# Antibody Fv changes against ketosteroid isomerase

The target is ketosteroid isomerase from unclassified Halobacteriales.

Target sequence: MDRRDTVERYYRYIDADEYEPLRALLAPEFVHDRSDMRLDGRAAFVAFMRDERPDTETSHELTTLYEADTAIAAEGTLRRVSGDMMFSFVDTFRFDGDVVRALTTYTHSG

Starting Fv, numbered sequentially along each chain: VH: EVQLVESGGGLVQPGGSLRLSCAASGFSIDSRFVHWVRQAPGKGLEWVGWIGMDGTSGDYADSVKGRFTISADTSKNTAYLQMNSLRAEDTAVYYCARREKGGSYWGQGTLVTVSS VL: DIQMTQSPSSLSASVGDRVTITCRASQDILFFVAWYQQKPGKAPKLLIYSADNIVSGVPSRFSGSGSGTDFTLTISSLQPEDFATYYCQQLLTFRPTFGQGTKVEIK

In silico complex, binder last:
């Protein structure tokens, strides 16, 4: 599985509420970092995505992927399934081999 | 059936310590977040903090940061709120809560009274 | 932290009345608000999530609306069991602050 496919599956699994496949994309020590919090560990991140998201009926619409040697940046918009925009984002995915080791999320709601 | 039961509340003097328990059934806490929320008598709800699955990762309201610690014992399926350096303004009913898609689960609460 | 300000602090109403409660956030929180009902001596009960989604089993007389900074909980025809205190809560951040509450009392 190449890294672009991993990034696309990451969003597809989140939007489809498929958390065991999502878990399989991530390293055990996976870290998610965003402006208001940091989640250390794959298990904590998957639990947050399953249980703590304010709205899980979402659609991540990717516009551009930017590739580097060990990282991918994904630019897109997040919407409710009703079509309402939540925000625009850039996620930076850092890889360890074929799994994602770290994710940093940047958002713009403007 | 998902249930949360708080225990360990009581009367304590200012500066004292108390540990609350949140016993969970119908789900495993090692795969979930647990929130603590408190309510002073006659007052509104105040979020206290949450804990992640590693037992030490979490966040706390500024009013309790440095004094309260949330932890978990997955073998007992129980979360804990350790309260130190208690103050009169910490007097409240303490709830533990769990969120899920389209729902929430709360215990019945346990009363902590901080008074000399 | 994001402040949530409810209005009014209390209101008196009769069975059958239409009741509206408002909540204002100190910053744009999109539609990330929840509404809770709490009766004396009981834990809060979730009514509405994501501003306008009604929780399964909650009566259809409850509805939510709003986005950005201004949100409304509406009870279209107040029933005897609806006399309670109502809270909004922001969920934009993982520091989910509550409004101060609105007490709905029998007239």

All structures and binding effects described here are computed predictions, not measurements.

## Round 1: heavy-chain K101R

Is K101R predicted to be a help, a hindrance, or neither for binding? A hindrance, so the starting design remains the reference, the best design so far.

In CDR-H3, Lys101 forms salt bridges with target Asp17 and Glu57. Arginine keeps both, adds a hydrogen bond to target Thr56 and shifts its packing from Glu57 to Thr56. These contacts do not explain the setback.

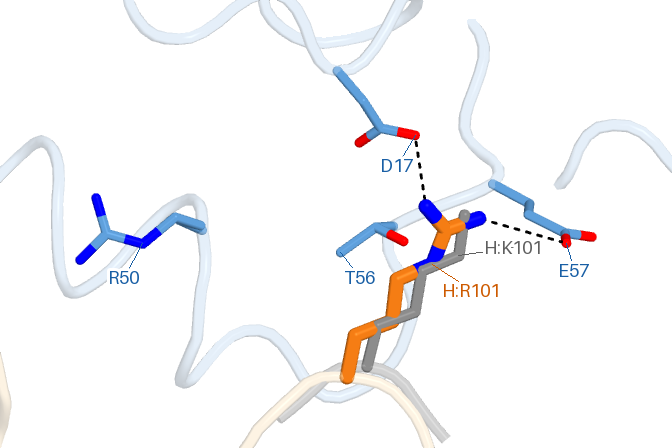
Heavy-chain K101R, with the old side chain gray, the new one orange, and target Asp17, Arg50, Thr56 and Glu57 blue. Only one of the repeated predictions is pictured each time, with dashes for its possible hydrogen bonds; the discussion ignores those that don't recur across predictions.

## Round 2: light-chain F31E

Would ordering F31E give me a better predicted binder than I have now? No, a far worse one.

Phe31 in CDR-L1 rests against target Arg80 and Met86. Glutamate might seem a good partner for the arginine, but the variant cannot be placed reliably on the target. Losing a broad, nonpolar ring is a plausible cause.

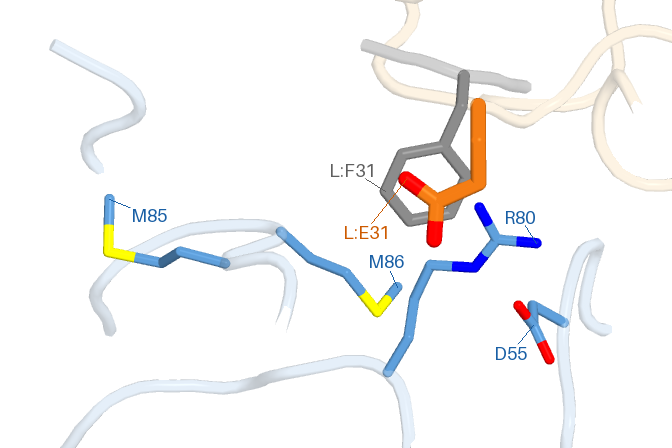
Light-chain F31E laid onto the reference's pose, with target Asp55, Arg80, Met85 and Met86.

## Round 3: light-chain L92K

Which better describes L92K: a stronger predicted binder than the reference, or a weaker one? A stronger binder, and it becomes the reference.

Leu92 in CDR-L3 only grazes target Arg34 and Asp36, and lysine only grazes Arg34. Lysine generally suits exposed positions better than leucine does, but such faint contacts leave the gain unexplained.

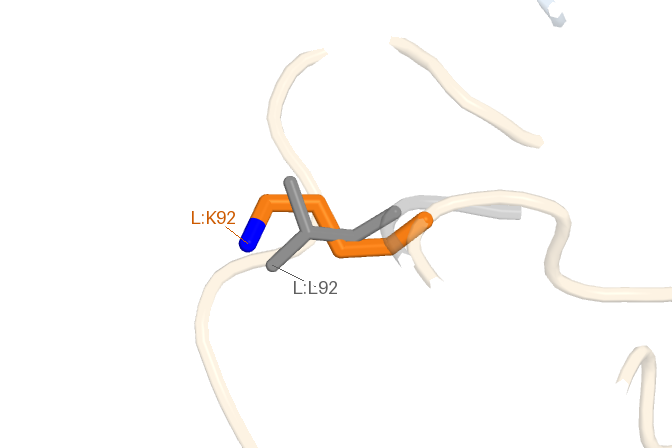
Light-chain L92K, with no target residue near enough to draw.

## Round 4: heavy-chain K101R

With light-chain Lys92 in place, might K101R be expected to bind more poorly? Yes, poorer binding is expected again.

Here Lys101 pairs with target Asp17 and lies against Glu57. Arginine retains those contacts, adding a salt bridge to target Glu57 and a hydrogen bond to Thr56. Accommodating its bulkier tip may cost more than the additions return.

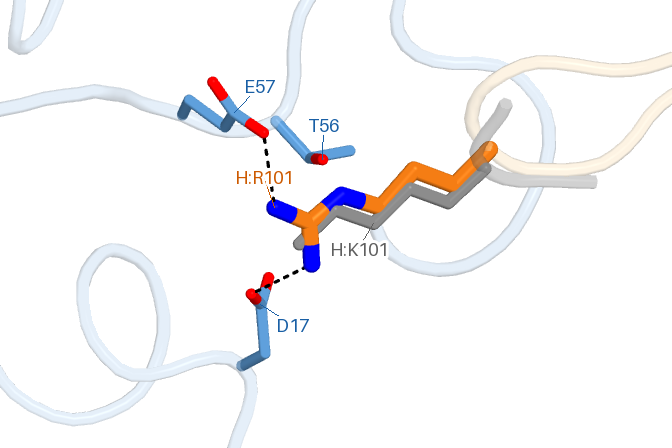
Heavy-chain K101R with target Asp17, Thr56 and Glu57.

## Round 5: light-chain D52Y

Is D52Y predicted to bind more tightly than the reference? No, far less tightly.

Asp52 in CDR-L2 forms a salt bridge with target Arg80. With tyrosine, no dependable binding arrangement emerges. A large neutral ring probably cannot stand in for the compact negative charge.

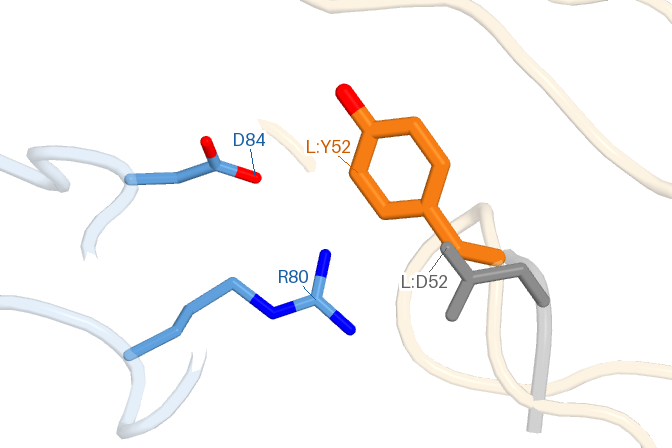
Light-chain D52Y with target Arg80 and Asp84.

## Round 6: light-chain F32V

Would F32V be expected to bind better or worse than the reference? Much worse.

Phe32 in CDR-L1 contacts target Pro54 and Met86. Valine is also hydrophobic, but may be too short to span the two. The variant's placement is too uncertain to confirm this.

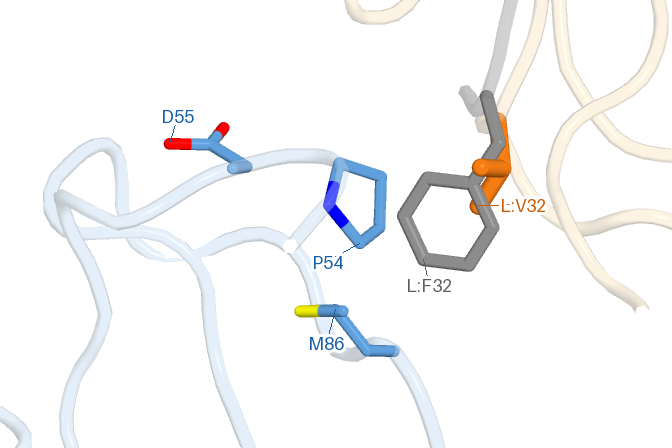
Light-chain F32V with target Pro54, Asp55 and Met86.

## Round 7: light-chain S50L

What is the predicted verdict on S50L: a help, a hindrance, or neither? A major hindrance.

Ser50 in CDR-L2 sits against target Asp55, while its backbone hydrogen-bonds to target Arg80. The leucine variant yields no trustworthy complex, possibly because a larger, oily side chain crowds this polar spot.

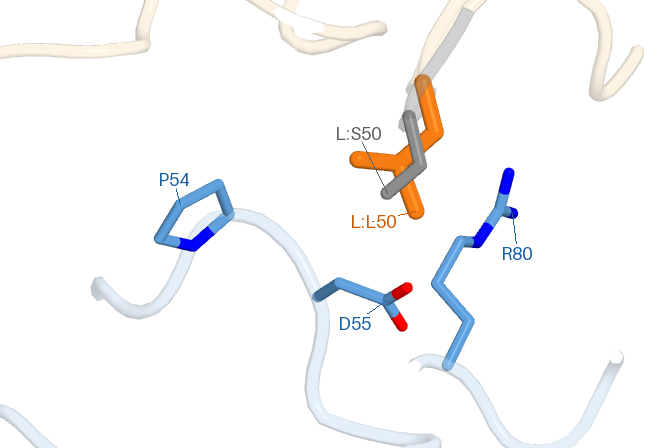
Light-chain S50L with target Pro54, Asp55 and Arg80.

## Round 8: heavy-chain S57N

Would ordering S57N give me a better predicted binder? Yes, a far better one, and it becomes the reference, carrying light-chain L92K with it.

Ser57 in CDR-H2 makes no consistent contact with the target. Asparagine packs against target Leu39 and hydrogen-bonds to the backbone of Asp40. Its longer, amide-tipped side chain appears to bridge a gap that serine cannot.

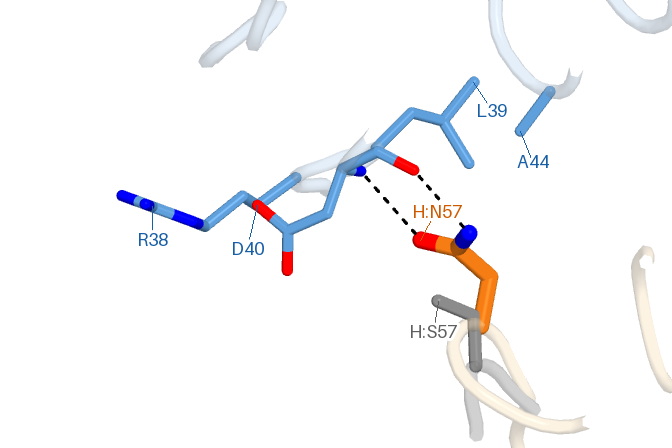
Heavy-chain S57N with target Arg38, Leu39, Asp40 and Ala44.

## Round 9: light-chain F94M

Is F94M a stronger predicted binder than the reference, or a weaker one? Neither; it is equivalent, and Phe94 stays.

This CDR-L3 ring nestles against target Met37, Phe48 and Glu52. Methionine keeps the first two contacts, suggesting that a flexible hydrophobic side chain covers the nonpolar part of this patch adequately.

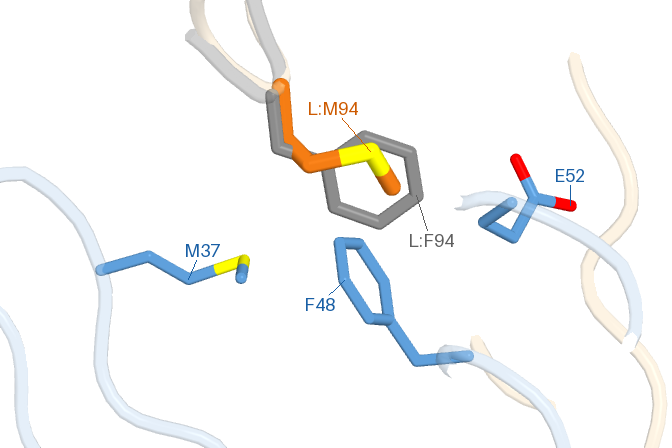
Light-chain F94M with target Met37, Phe48 and Glu52.

## Round 10: heavy-chain R99K

Might R99K be expected to bind more poorly? No; predicted binding is similar, and the reference stands.

Arg99 in CDR-H3 engages target Glu52 through a salt bridge, packing and a hydrogen bond to its backbone. Lysine retains only the packing. The lost polar contacts may contribute little overall, or a nearby positive charge may suffice.

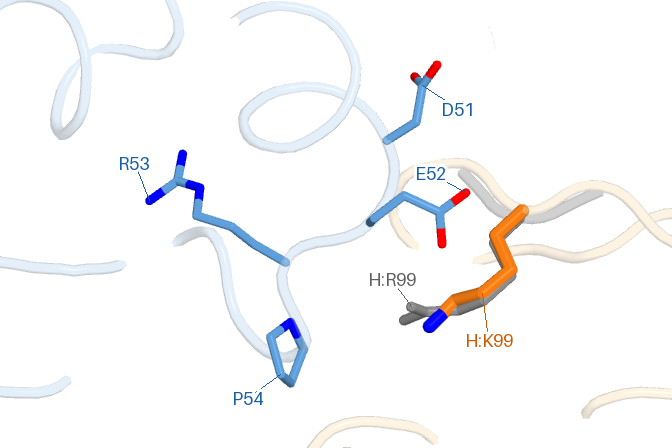
Heavy-chain R99K with target Asp51, Glu52, Arg53 and Pro54.

## Round 11: heavy-chain E100Y

Is E100Y predicted to bind more tightly than the reference? No, about as tightly, so Glu100 stays.

Both glutamate and tyrosine at this CDR-H3 position merely brush target Asp51. With so little contact, exchanging a charge for a ring seems to matter little.

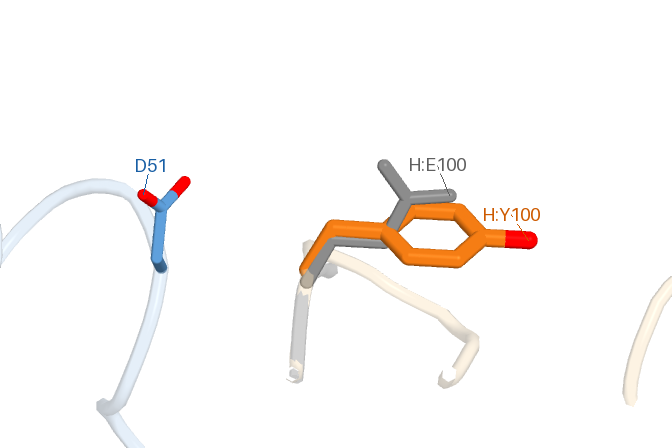
Heavy-chain E100Y with target Asp51.

## Round 12: light-chain L30I

Would L30I be expected to bind better or worse than the reference? Neither; about the same, and Leu30 is kept.

Leu30 in CDR-L1 touches target Met86 and Phe87, whereas isoleucine reaches only Met86. Elsewhere, light-chain Ser50 gains a hydrogen bond to target Arg80, and light-chain Leu91 loses contact with target Pro54. These shifts may offset one another.

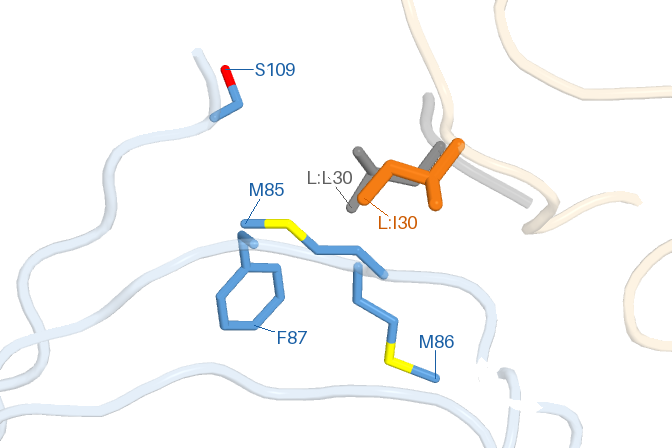
Light-chain L30I with target Met85, Met86, Phe87 and Ser109.

## Round 13: heavy-chain S31Q

Does the prediction make S31Q a help, a hindrance, or neither? Neither, really, so the reference is unchanged.

Ser31 in CDR-H1 hydrogen-bonds to target Arg50 through its own backbone, and glutamine does likewise. The bond needs no side-chain atoms, which probably explains the tolerance.

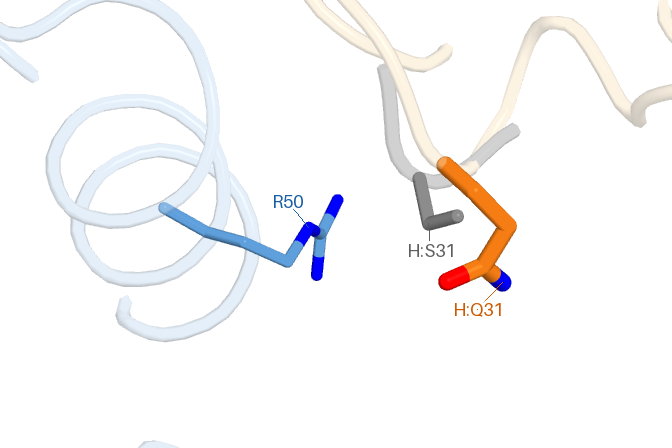
Heavy-chain S31Q with target Arg50.

## Round 14: light-chain D52W

Would ordering D52W give me a better predicted binder? No, a much worse one.

Tryptophan lies against target Arg80 but gives up Asp52's salt bridge to it. Light-chain Phe31 also loses contact with target Asp84, and light-chain Ser50 trades hydrogen bonds with target Asp55 and Arg80 for one to the Pro54 backbone. As with tyrosine, lost charge, added bulk or both could be responsible.

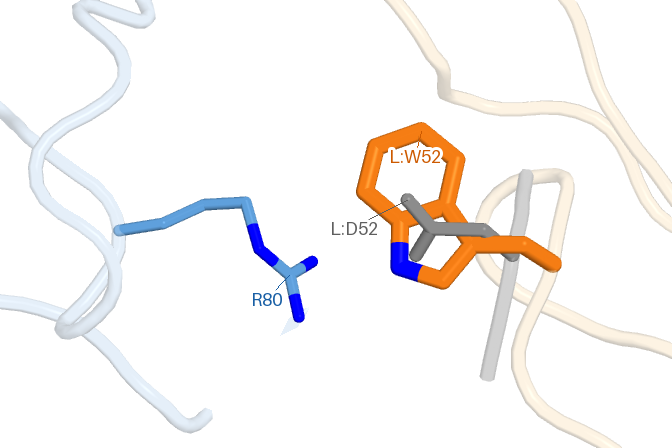
Light-chain D52W with target Arg80.

## Round 15: heavy-chain H35K

Which better describes H35K: a stronger predicted binder than the reference, or a weaker one? A weaker one.

His35 in CDR-H1 hydrogen-bonds to target Glu52, and lysine makes a salt bridge instead. However, heavy-chain Arg99 loses its packing against Glu52 and its bond to that residue's backbone, while heavy-chain Ser31 loses its bond to target Arg50.

New contacts link heavy-chain Trp50, Arg99 and Lys101 to target Met37, the Arg53 backbone and Thr56, respectively. They apparently fail to repay the disturbance.

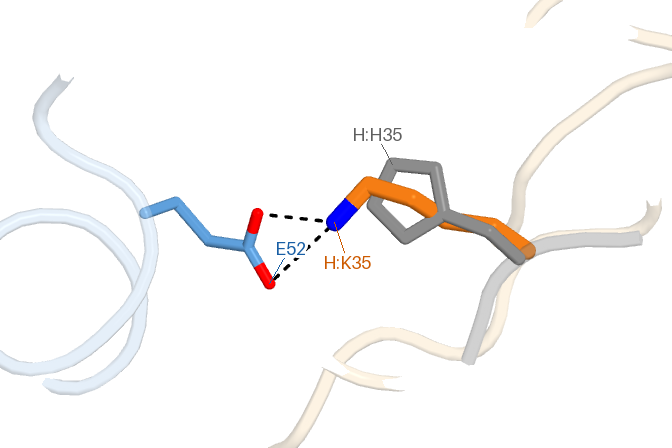
Heavy-chain H35K with target Glu52.

## Round 16: heavy-chain K101S

Might K101S be expected to bind more poorly? No; binding is predicted to be similar, and Lys101 stays.

Serine gives up the salt bridges to target Asp17 and Glu57 and the packing against Glu57, gaining a hydrogen bond to target Thr56. Taken with the arginine results, this suggests that those bridges bring little net benefit, perhaps because charges must shed water to pair.

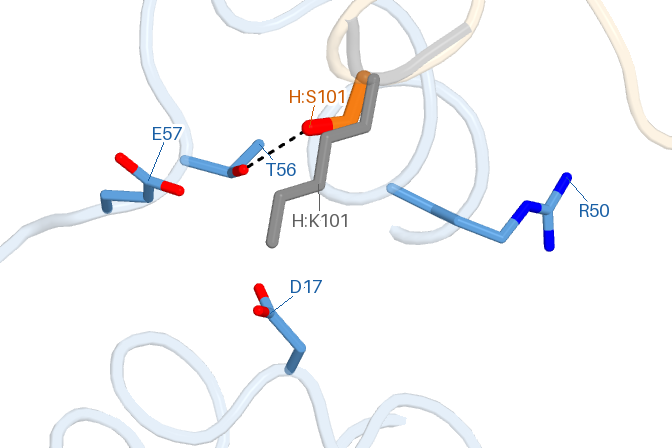
Heavy-chain K101S with target Asp17, Arg50, Thr56 and Glu57.

## Light-chain L92K + heavy-chain S57N

The best design overall carries these two changes. It is predicted to bind far better than the start, with a confidently modelled interface.

Final sequence: VH: EVQLVESGGGLVQPGGSLRLSCAASGFSIDSRFVHWVRQAPGKGLEWVGWIGMDGTNGDYADSVKGRFTISADTSKNTAYLQMNSLRAEDTAVYYCARREKGGSYWGQGTLVTVSS VL: DIQMTQSPSSLSASVGDRVTITCRASQDILFFVAWYQQKPGKAPKLLIYSADNIVSGVPSRFSGSGSGTDFTLTISSLQPEDFATYYCQQLKTFRPTFGQGTKVEIK

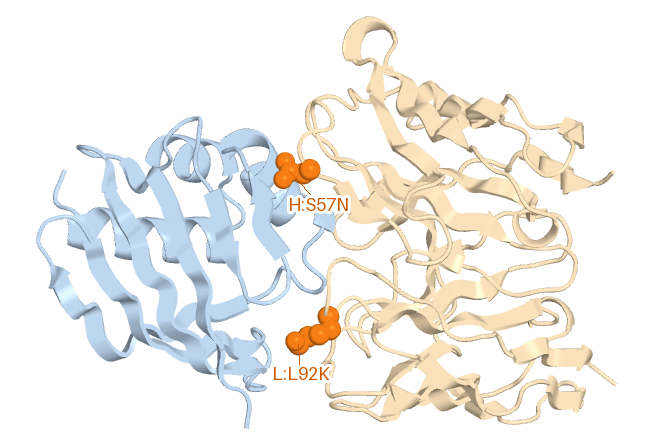
The whole complex, with the target pale blue, the binder pale orange, and light-chain L92K + heavy-chain S57N as orange spheres.

## What the predictions favor

On the light chain, the predictions favor aromatic rings at 31 and 32 around target Met86, a small polar residue at 50, and aspartate at 52 facing target Arg80. Positions 30 and 94 each accept the hydrophobic alternative tried. Lysine is preferred to leucine at 92, for unclear reasons.

On the heavy chain, they favor asparagine at 57, reaching target Leu39 and the Asp40 backbone, and histidine at 35 beside target Glu52. Heavy-chain Phe33 covers target Leu39, Ala44, Ala47, Phe48 and Glu52, though no round tests it. Heavy-chain positions 31, 99 and 100 show some latitude, and 101 accepts lysine or serine.

The predictions argue against replacing light-chain Phe31 with an acid, shrinking light-chain Phe32, or putting bulky neutral residues at light-chain 50 and 52. They also disfavor heavy-chain Arg101 and Lys35, however attractive their new polar contacts look.